Designing a minibinder against a Streptomyces Roadblock/LAMTOR2 protein

The binder covers a largely hydrophobic stretch of beta strand near the N terminus of its target, a Roadblock/LAMTOR2 domain-containing protein from Streptomyces, along with nearby loops and the C-terminal end. It is an 83-residue minibinder whose fourth strand pairs with that target strand, while its fifth runs beside the target's tail. All structures and effects described here are computed, not measured.

Target sequence: MLAQNPGALVICDFLIGQEDVVVHTVATRERQAINPLAPAIQQQAGLDLEALSAYLKQAGEAGAGKPVVTASGNVAAVRLKLEGKGDAFLVVAVGDRPGAQDSARVSALAKALASQVR

Starting binder: GKLKVTISLKSDPSFKKEIELDPKDLDSDGFFKRNIKIIKPDGSLYGNISIKPFNLKDDTLTLYQKFNIGDFPLEIKIDYEPD

This is the structural model for those sequences.
């Protein structure tokens, strides 16, 4: 799908304090910018295929700027409002495993990061 | 064209890095071979940036991102222009 949907994936992997913070940003010319992020979401949140499929649908249907946190609490995806045609998504993962984080904190971080991408 | 990455720290203008990535230098997974390591002034590692383009030859891309999520707030700007 990536070869048929022009765009870019930017991965920023930061160590902040003793926590890894990984931010994936995808901007694509066509819809479903979240799809290239599915493997990263699955790995970081520890989702099985059924949970991943449901999460991707939920996050894809949420309005831009509205983060959706995984049940694991450590991953949030948010659709971005960028100018022009296409689609864009940001995913933030905090910590190195499911259940390590307060979901409200991760949601707030995702929302803050999304408002700062243009 | 080439992809330009500007990394800066607003509180310290002398901490500014400008890096160009050549779209001809992709690895087998489609990422630019040159990762960008961000080293704090004290010598410690802050982070790593990897970029995977998807057929940007005839397009433009500009992304601006702030990372106000720790004690080292960074600004990262990524620009691509076709030749």
């Amino acid at each position: 799908m990536l070869a048929q949907n022009p765009g870019a994936l930017v991965i920023c992997d930061f160590l902040i304090g003793q926590e890894d913070v990984v931010v994936h940003t995808v901007a694509t010319r066509e819809r479903q910018a979240i799809n290239p992020l599915a493997p990263a979401i699955q790995q970081q949140a520890g989702l099985d295929l059924e949970a991943l499929s449901a999460y991707l649908k939920q996050a894809g249907e949420a309005g831009a700027g509205k983060p959706v946190v995984t049940a694991s609490g450590n991953v949030a995806a948010v659709r971005l409002k960028l100018e022009g045609k296409g689609d864009a998504f940001l995913v933030v993962a905090v910590g190195d495993r499911p259940g390590a984080q307060d979901s409200a904190r991760v949601s707030a971080l995702a929302k803050a990061l999304a408002s700062q991408v243009r | 064209g080439k992809l330009k990455v500007t990394i800066s720290l607003k509180s310290d203008p002398s901490f500014k890095k400008e890096i160009e990535l050549d779209p001809k230098d992709l690895d087998s997974d489609g990422f630019f071979k040159r990762n960008i390591k961000i080293i704090k002034p004290d010598g410690s590692l802050y982070g790593n940036i990897s970029i995977k383009p998807f057929n940007l030859k005839d397009d433009t891309l500009t992304l601006y991102q702030k990372f106000n999520i720790g004690d080292f707030p960074l600004e990262i700007k990524i620009d691509y222009e076709p030749d």

Each variant mutates the working design, meaning the best binder so far, and is compared with it. Residues belong to the binder unless identified as the target's.

What do K52E and I69L do to the starting binder? Predicted affinity decreases, and neither is kept. Glu52 in strand 4 retains the backbone hydrogen bond and packing with target Leu9. Leu69 in strand 5 reaches target Phe14 as well as Ile16 and Leu113, but the loop residue Phe31 loses target Leu9, which may offset that gain.

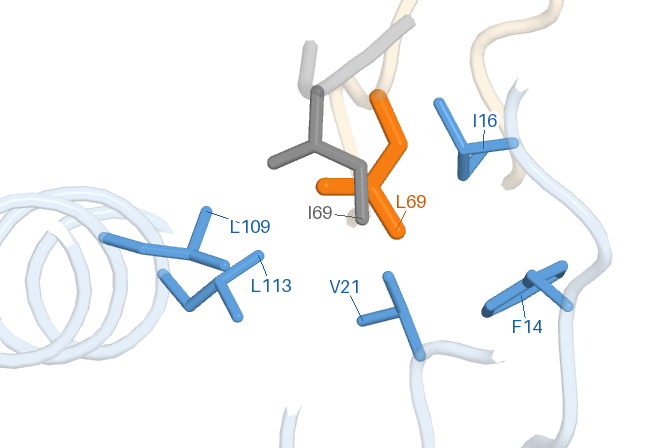
I69L near target Phe14, Ile16 and Leu113, with the old side chain gray, the new one orange and target residues blue. These views use one predicted model apiece and draw its polar contacts as dashes; the description keeps to bonds found in a majority of the models.

How do G47F and K66L fare? Predicted affinity increases greatly, and this becomes the working design. In strand 4, Gly47 only grazes target Asp13 and Phe14, whereas Phe47 rests against that phenylalanine, plausibly burying aromatic surface. In strand 5, Leu66 turns a marginal contact with target Gln116 into a backbone hydrogen bond. Tyr46 loses its packing on target Phe14 and its backbone bond to target Leu15, but together the mutations appear to more than compensate.

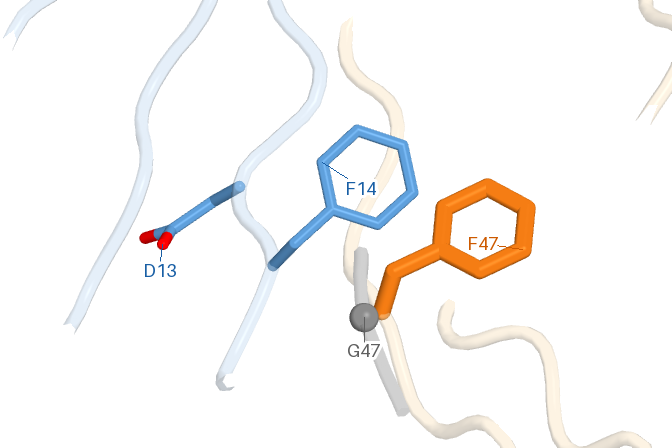
G47F beside target Asp13 and Phe14.

What happens when K52E comes with I76L? The pair is predicted to be harmless but no improvement, so it is dropped. The bond from position 52 to target Leu9 uses backbone atoms and survives the charge reversal. Position 76 in strand 6 stays at the fringe of the interface, near target Cys12.

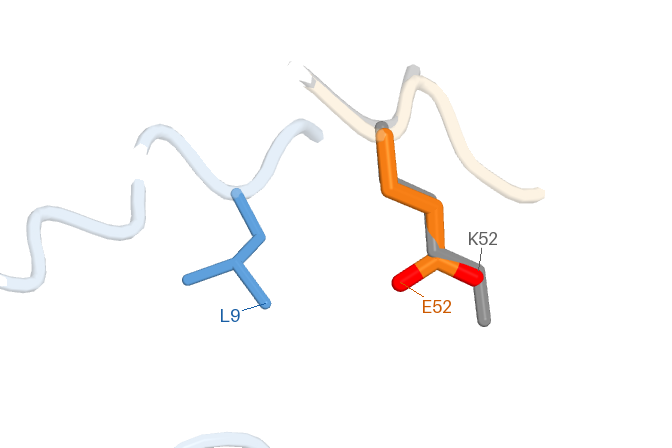
K52E next to target Leu9.

What comes of S44D and P53L? Predicted affinity hardly moves, and the working design stays. Neither serine nor aspartate at 44 holds a target contact. Leu53 in strand 4 settles against target Ala8, which proline only brushes, without a net benefit here.

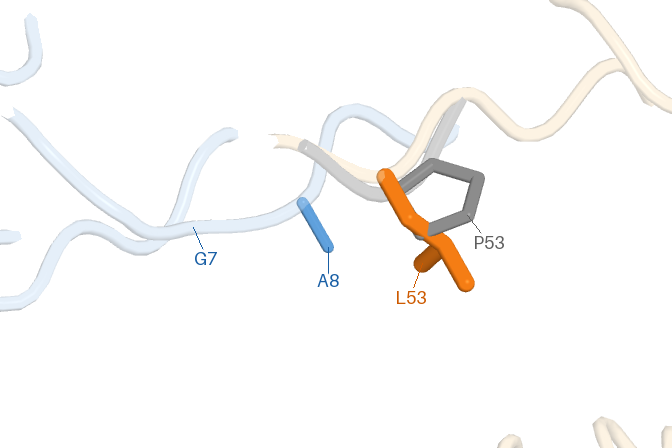
P53L near target Gly7 and Ala8.

What about K52E with L66V? The combination is computed to be neutral and is not adopted. Both positions keep their backbone bonds, to target Leu9 and Gln116 respectively. Valine, a natural fit for a strand, also leans on target Gln116, with no evident overall gain.

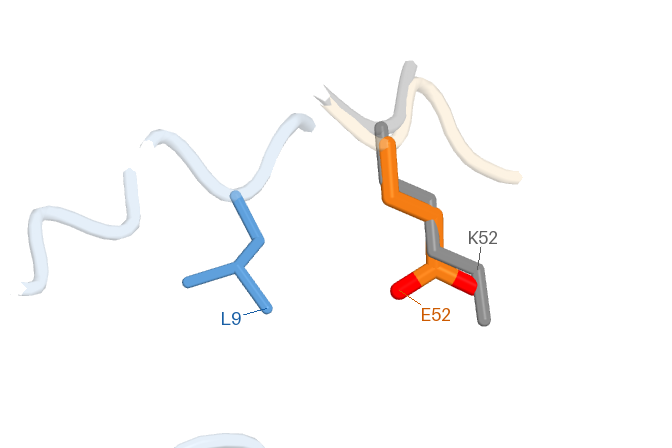
K52E beside target Leu9.

How does the binder respond to N48H and L56F? The variant is computed to be unfavorable and is discarded. His48 in strand 4 keeps the backbone bond to target Asp13, and the loop residue Phe56 covers target Pro6 and Gly7 as leucine does. These contacts do not explain the decline.

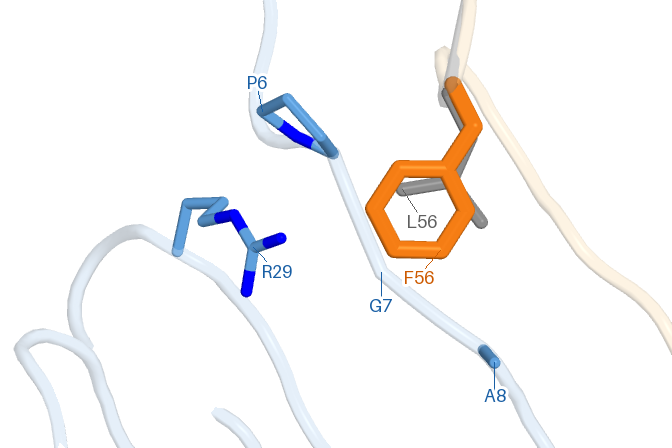
L56F near target Pro6, Gly7, Ala8 and Arg29.

Where do L56V and L61F lead? Predicted affinity decreases, so both leucines stay. Val56 still meets target Pro6 and Gly7, and Phe61 in strand 5 still meets target Ala8. However, hydrogen bonds from Thr60 to target Arg29 and from Gln65 to target Thr25 disappear, suggesting that the altered side-chain sizes shift this part of the binder.

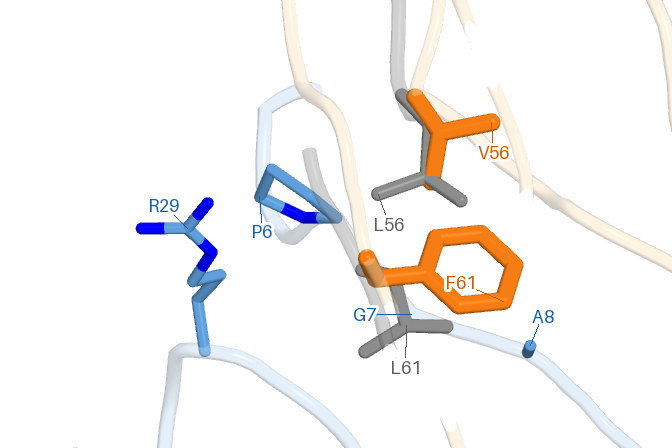
L56V and L61F around target Pro6, Gly7, Ala8 and Arg29.

What is the effect of Y64L and L66F in strand 5? They are predicted to be harmless, though not helpful, and are left behind. Leu64 keeps the backbone bond to target Arg118 but loses tyrosine's packing there, while Phe66 adds packing to its bond with target Gln116. The loss and gain may cancel.

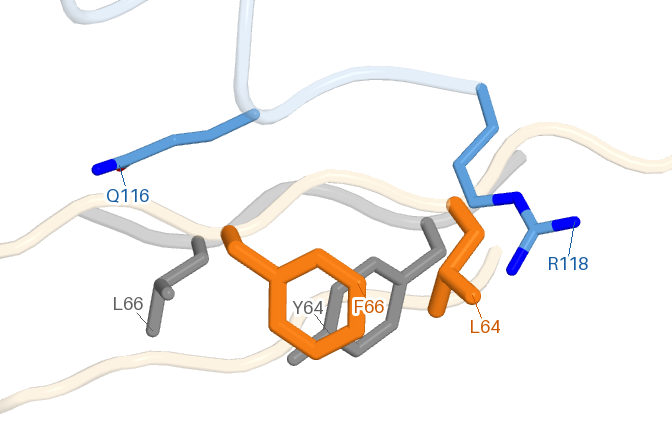
Y64L and L66F alongside target Gln116 and Arg118.

How do F31I and Q65T turn out? This pair is predicted to be harmful and is rejected. Phe31 lies against target Leu9 and Ile11, whereas isoleucine finds no lasting contact. In strand 5, Thr65 still touches target Val117 but lacks glutamine's hydrogen bond and packing with target Thr25. Both replacements may be too short to reach those partners.

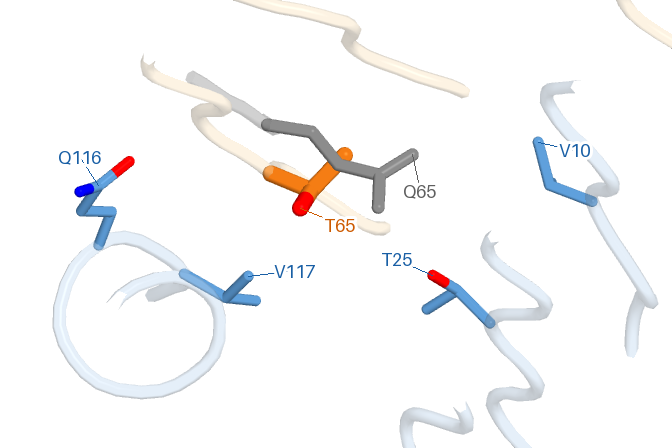
Q65T among target Val10, Thr25, Gln116 and Val117.

What follows from S50W and F54Q in strand 4? Predicted affinity decreases sharply, and the working design stands. Trp50 keeps serine's backbone bond and packing with target Ile11. Gln54 holds on to target Gly7 but gives up the ring's contacts with target Pro6, Ala8 and Thr28, and hydrogen bonds to target Arg29 and Thr25 vanish elsewhere. Tryptophan's bulk, the lost packing or both could be responsible.

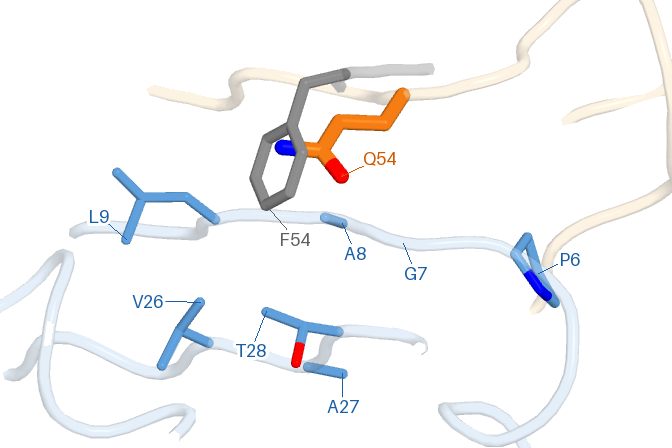
F54Q near target Pro6, Gly7, Ala8 and Thr28.

What do N48R and I51M bring? The result is computed to be unfavorable, so neither is carried forward. Arg48 preserves the backbone bond to target Asp13 without forming a salt bridge, and Met51 touches target Val10 as isoleucine does. The contacts offer no clear cause, although beta-branched isoleucine generally suits a strand better than methionine.

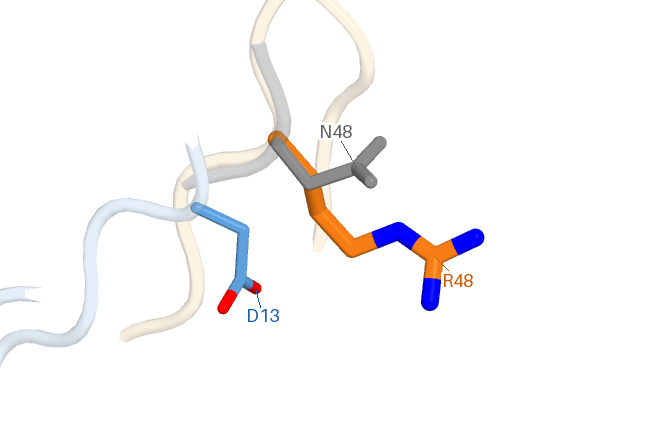
N48R beside target Asp13.

How does K52I combine with I69L? Predicted affinity decreases, and the variant is set aside. Ile52 adds packing against target Leu9, and Leu69 adds target Phe14, but Phe31 leaves both target Leu9 and Ile11. As in the earlier variant containing I69L, local gains seem not to make up for disturbing Phe31.

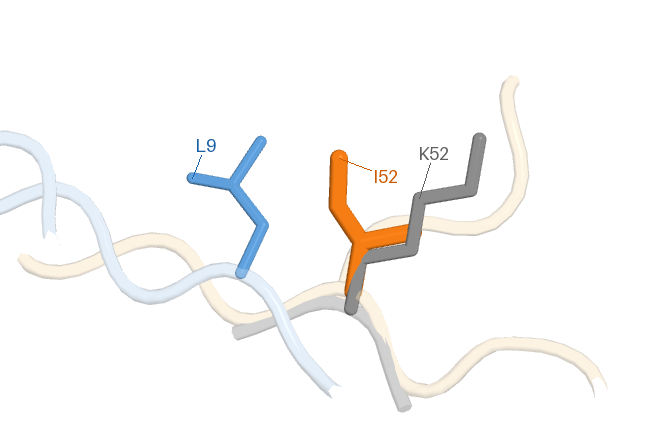
K52I next to target Leu9.

What happens with S50V and F54L? They are predicted to be harmful and are dropped. Val50 meets target Ile11 just as serine does. Leu54 retains target Gly7 and Ala8 but not Pro6 or Thr28, and Phe31 again loses its partners. The thinner packing may explain the decline, though it cannot be assigned to either mutation.

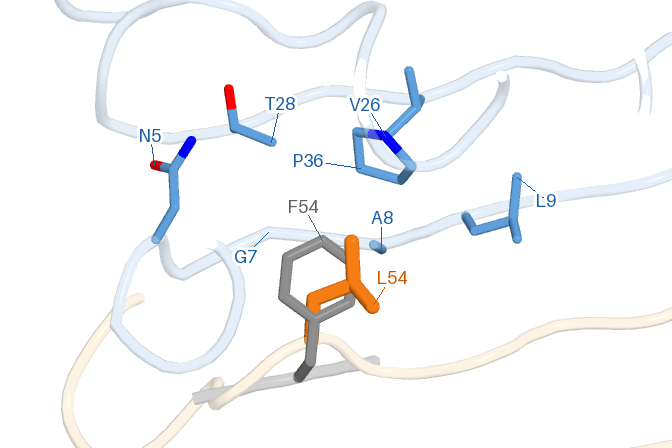
F54L near target Gly7, Ala8, Leu9 and Thr28.

What results from pairing N48K with P53L? The pair is predicted to be helpful and joins G47F and K66L in the working design. Lys48 keeps the backbone bond to target Asp13, and Leu53 rests on target Ala8, which proline scarcely reaches. Lysine may complement the aspartate's charge, but no salt bridge appears, and the arginine variant lost ground. Since P53L brought no gain alongside S44D, the credit belongs to the combination.

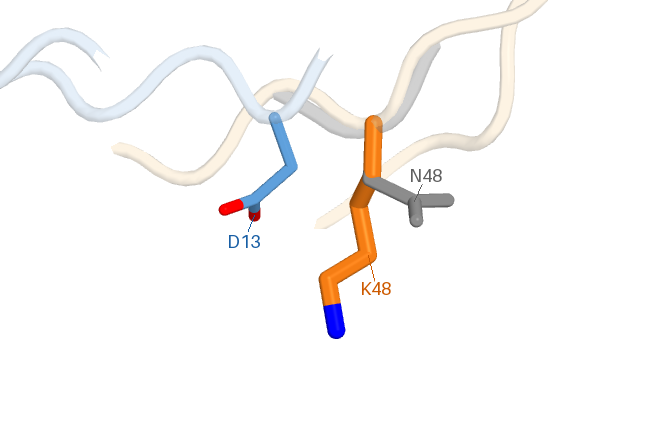
N48K beside target Asp13.

How do F47H and S50L affect this design? They are computed to be highly unfavorable and are not kept. Phe47 and Ser50 contact target Phe14 and Ile11 respectively, but the mutated binder cannot be placed reliably on the target. A more polar ring at 47 or extra bulk at 50 might disrupt the strand pairing, though there are no trustworthy contacts to show it.

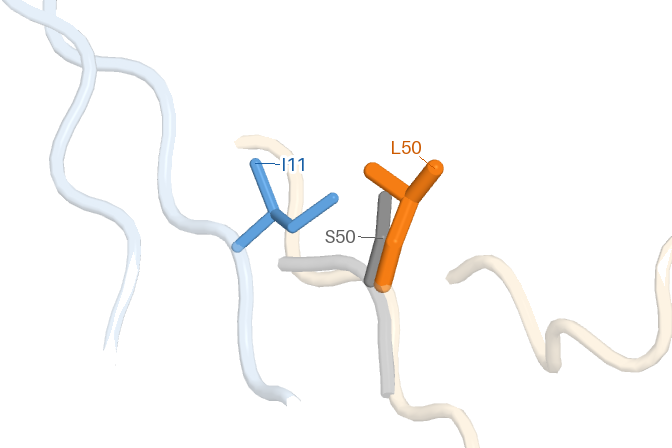
S50L with target Ile11.

What comes of the loop mutations F31L and N55T? Predicted affinity decreases steeply, and both are discarded. Leu31 fails to hold target Leu9 and Ile11, echoing isoleucine at this position. Thr55 trades target Gln4 and Pro6 for packing on target Ala3 and a hydrogen bond to its backbone, apparently too little to compensate.

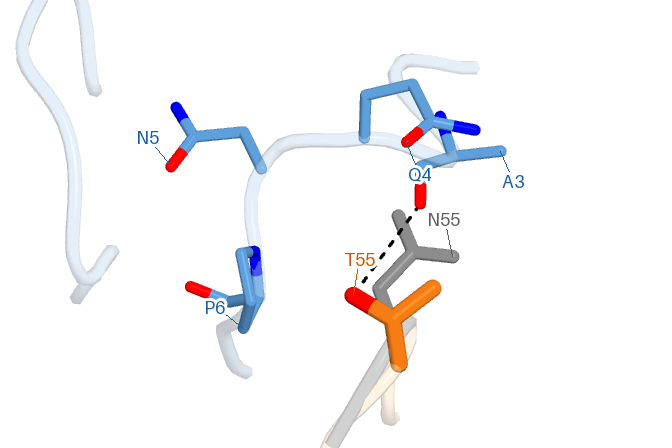
N55T near target Ala3, Gln4, Asn5 and Pro6.

What do K52E and I76L do now that Lys48 and Leu53 are present? This time they are predicted to be very harmful, and the working design stays. Glu52 keeps its backbone bond and adds packing with target Leu9, while Leu76 remains peripheral. Yet Phe31 loses target Leu9 and Ile11, and Ile49 loses target Val10, which may account for the drop. Mutations tolerated in one sequence need not be tolerated in a close relative.

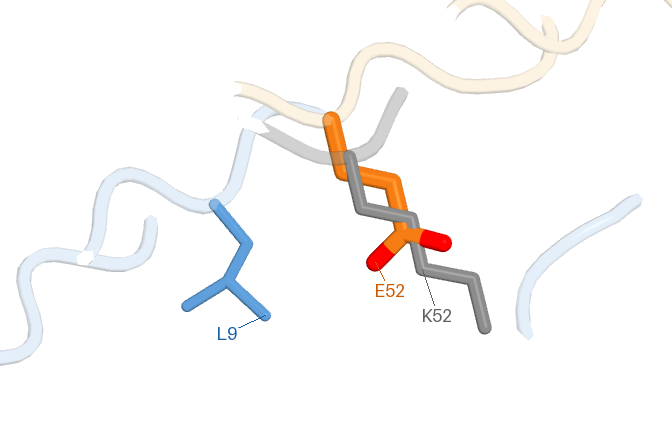
K52E alongside target Leu9.

How does F54Q fare with I78V? Predicted affinity is essentially unchanged, and the variant is not adopted. Gln54 keeps the backbone bond to target Gly7 and exchanges the ring's packing for contacts with target Leu2 and Ala3. Position 78 in strand 6 only skims target Val10 either way. Phe54 therefore seems replaceable here, which casts suspicion on S50W in the earlier pairing, although the surrounding sequence differs.

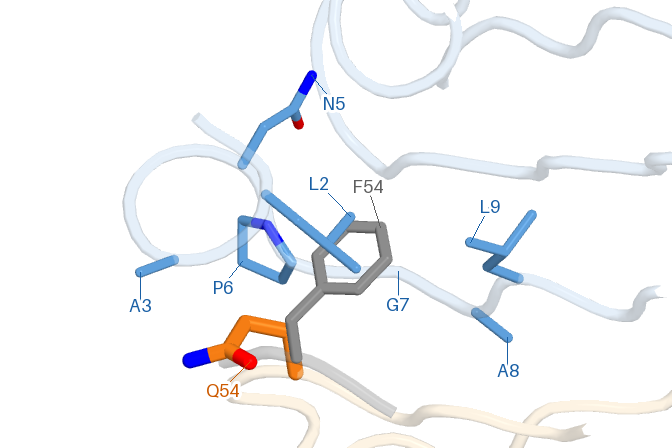
F54Q near target Leu2, Ala3, Pro6 and Gly7.

The best design overall carries G47F, N48K, P53L and K66L. Its interface is confidently modelled, and its predicted affinity is far above that of the starting binder.

Final binder: GKLKVTISLKSDPSFKKEIELDPKDLDSDGFFKRNIKIIKPDGSLYFKISIKLFNLKDDTLTLYQLFNIGDFPLEIKIDYEPD

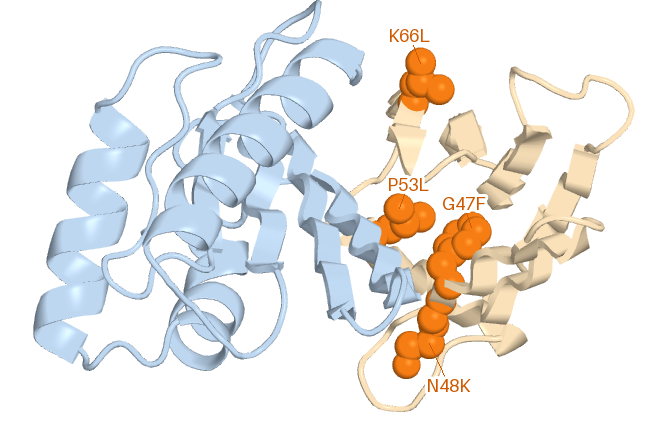
The final complex, with the target pale blue, the binder pale orange and side chains that differ from the start shown as orange spheres.

What does this target want from a binder? The predictions favor backbone pairing along two strands: positions 48, 50, 52 and 54 bond to target Asp13, Ile11, Leu9 and Gly7, while 64 and 66 bond to target Arg118 and Gln116. Around that framework they favor hydrophobic cover, with Phe31 over target Leu9 and Ile11, Ile49 and Ile51 on target Val10, and Phe47, Phe67 and Ile69 around target Phe14. The gains come in pairs, an aromatic ring at 47 with leucine at 66, and lysine at 48 with leucine at 53. Polar support comes from Asp59, which forms a salt bridge with target Arg29, and Gln65, which is long enough to hydrogen-bond to target Thr25.

The predictions argue against an aliphatic replacement for Phe31, a side chain larger than serine at 50, resizing Leu56, and leucine at 69, although each is tested only alongside another mutation. Positions 52 and 54 accept change in some settings but not others. Above all, they favor keeping Phe31 seated, since every variant that loosens its contacts has lower predicted affinity, even when new contacts form elsewhere.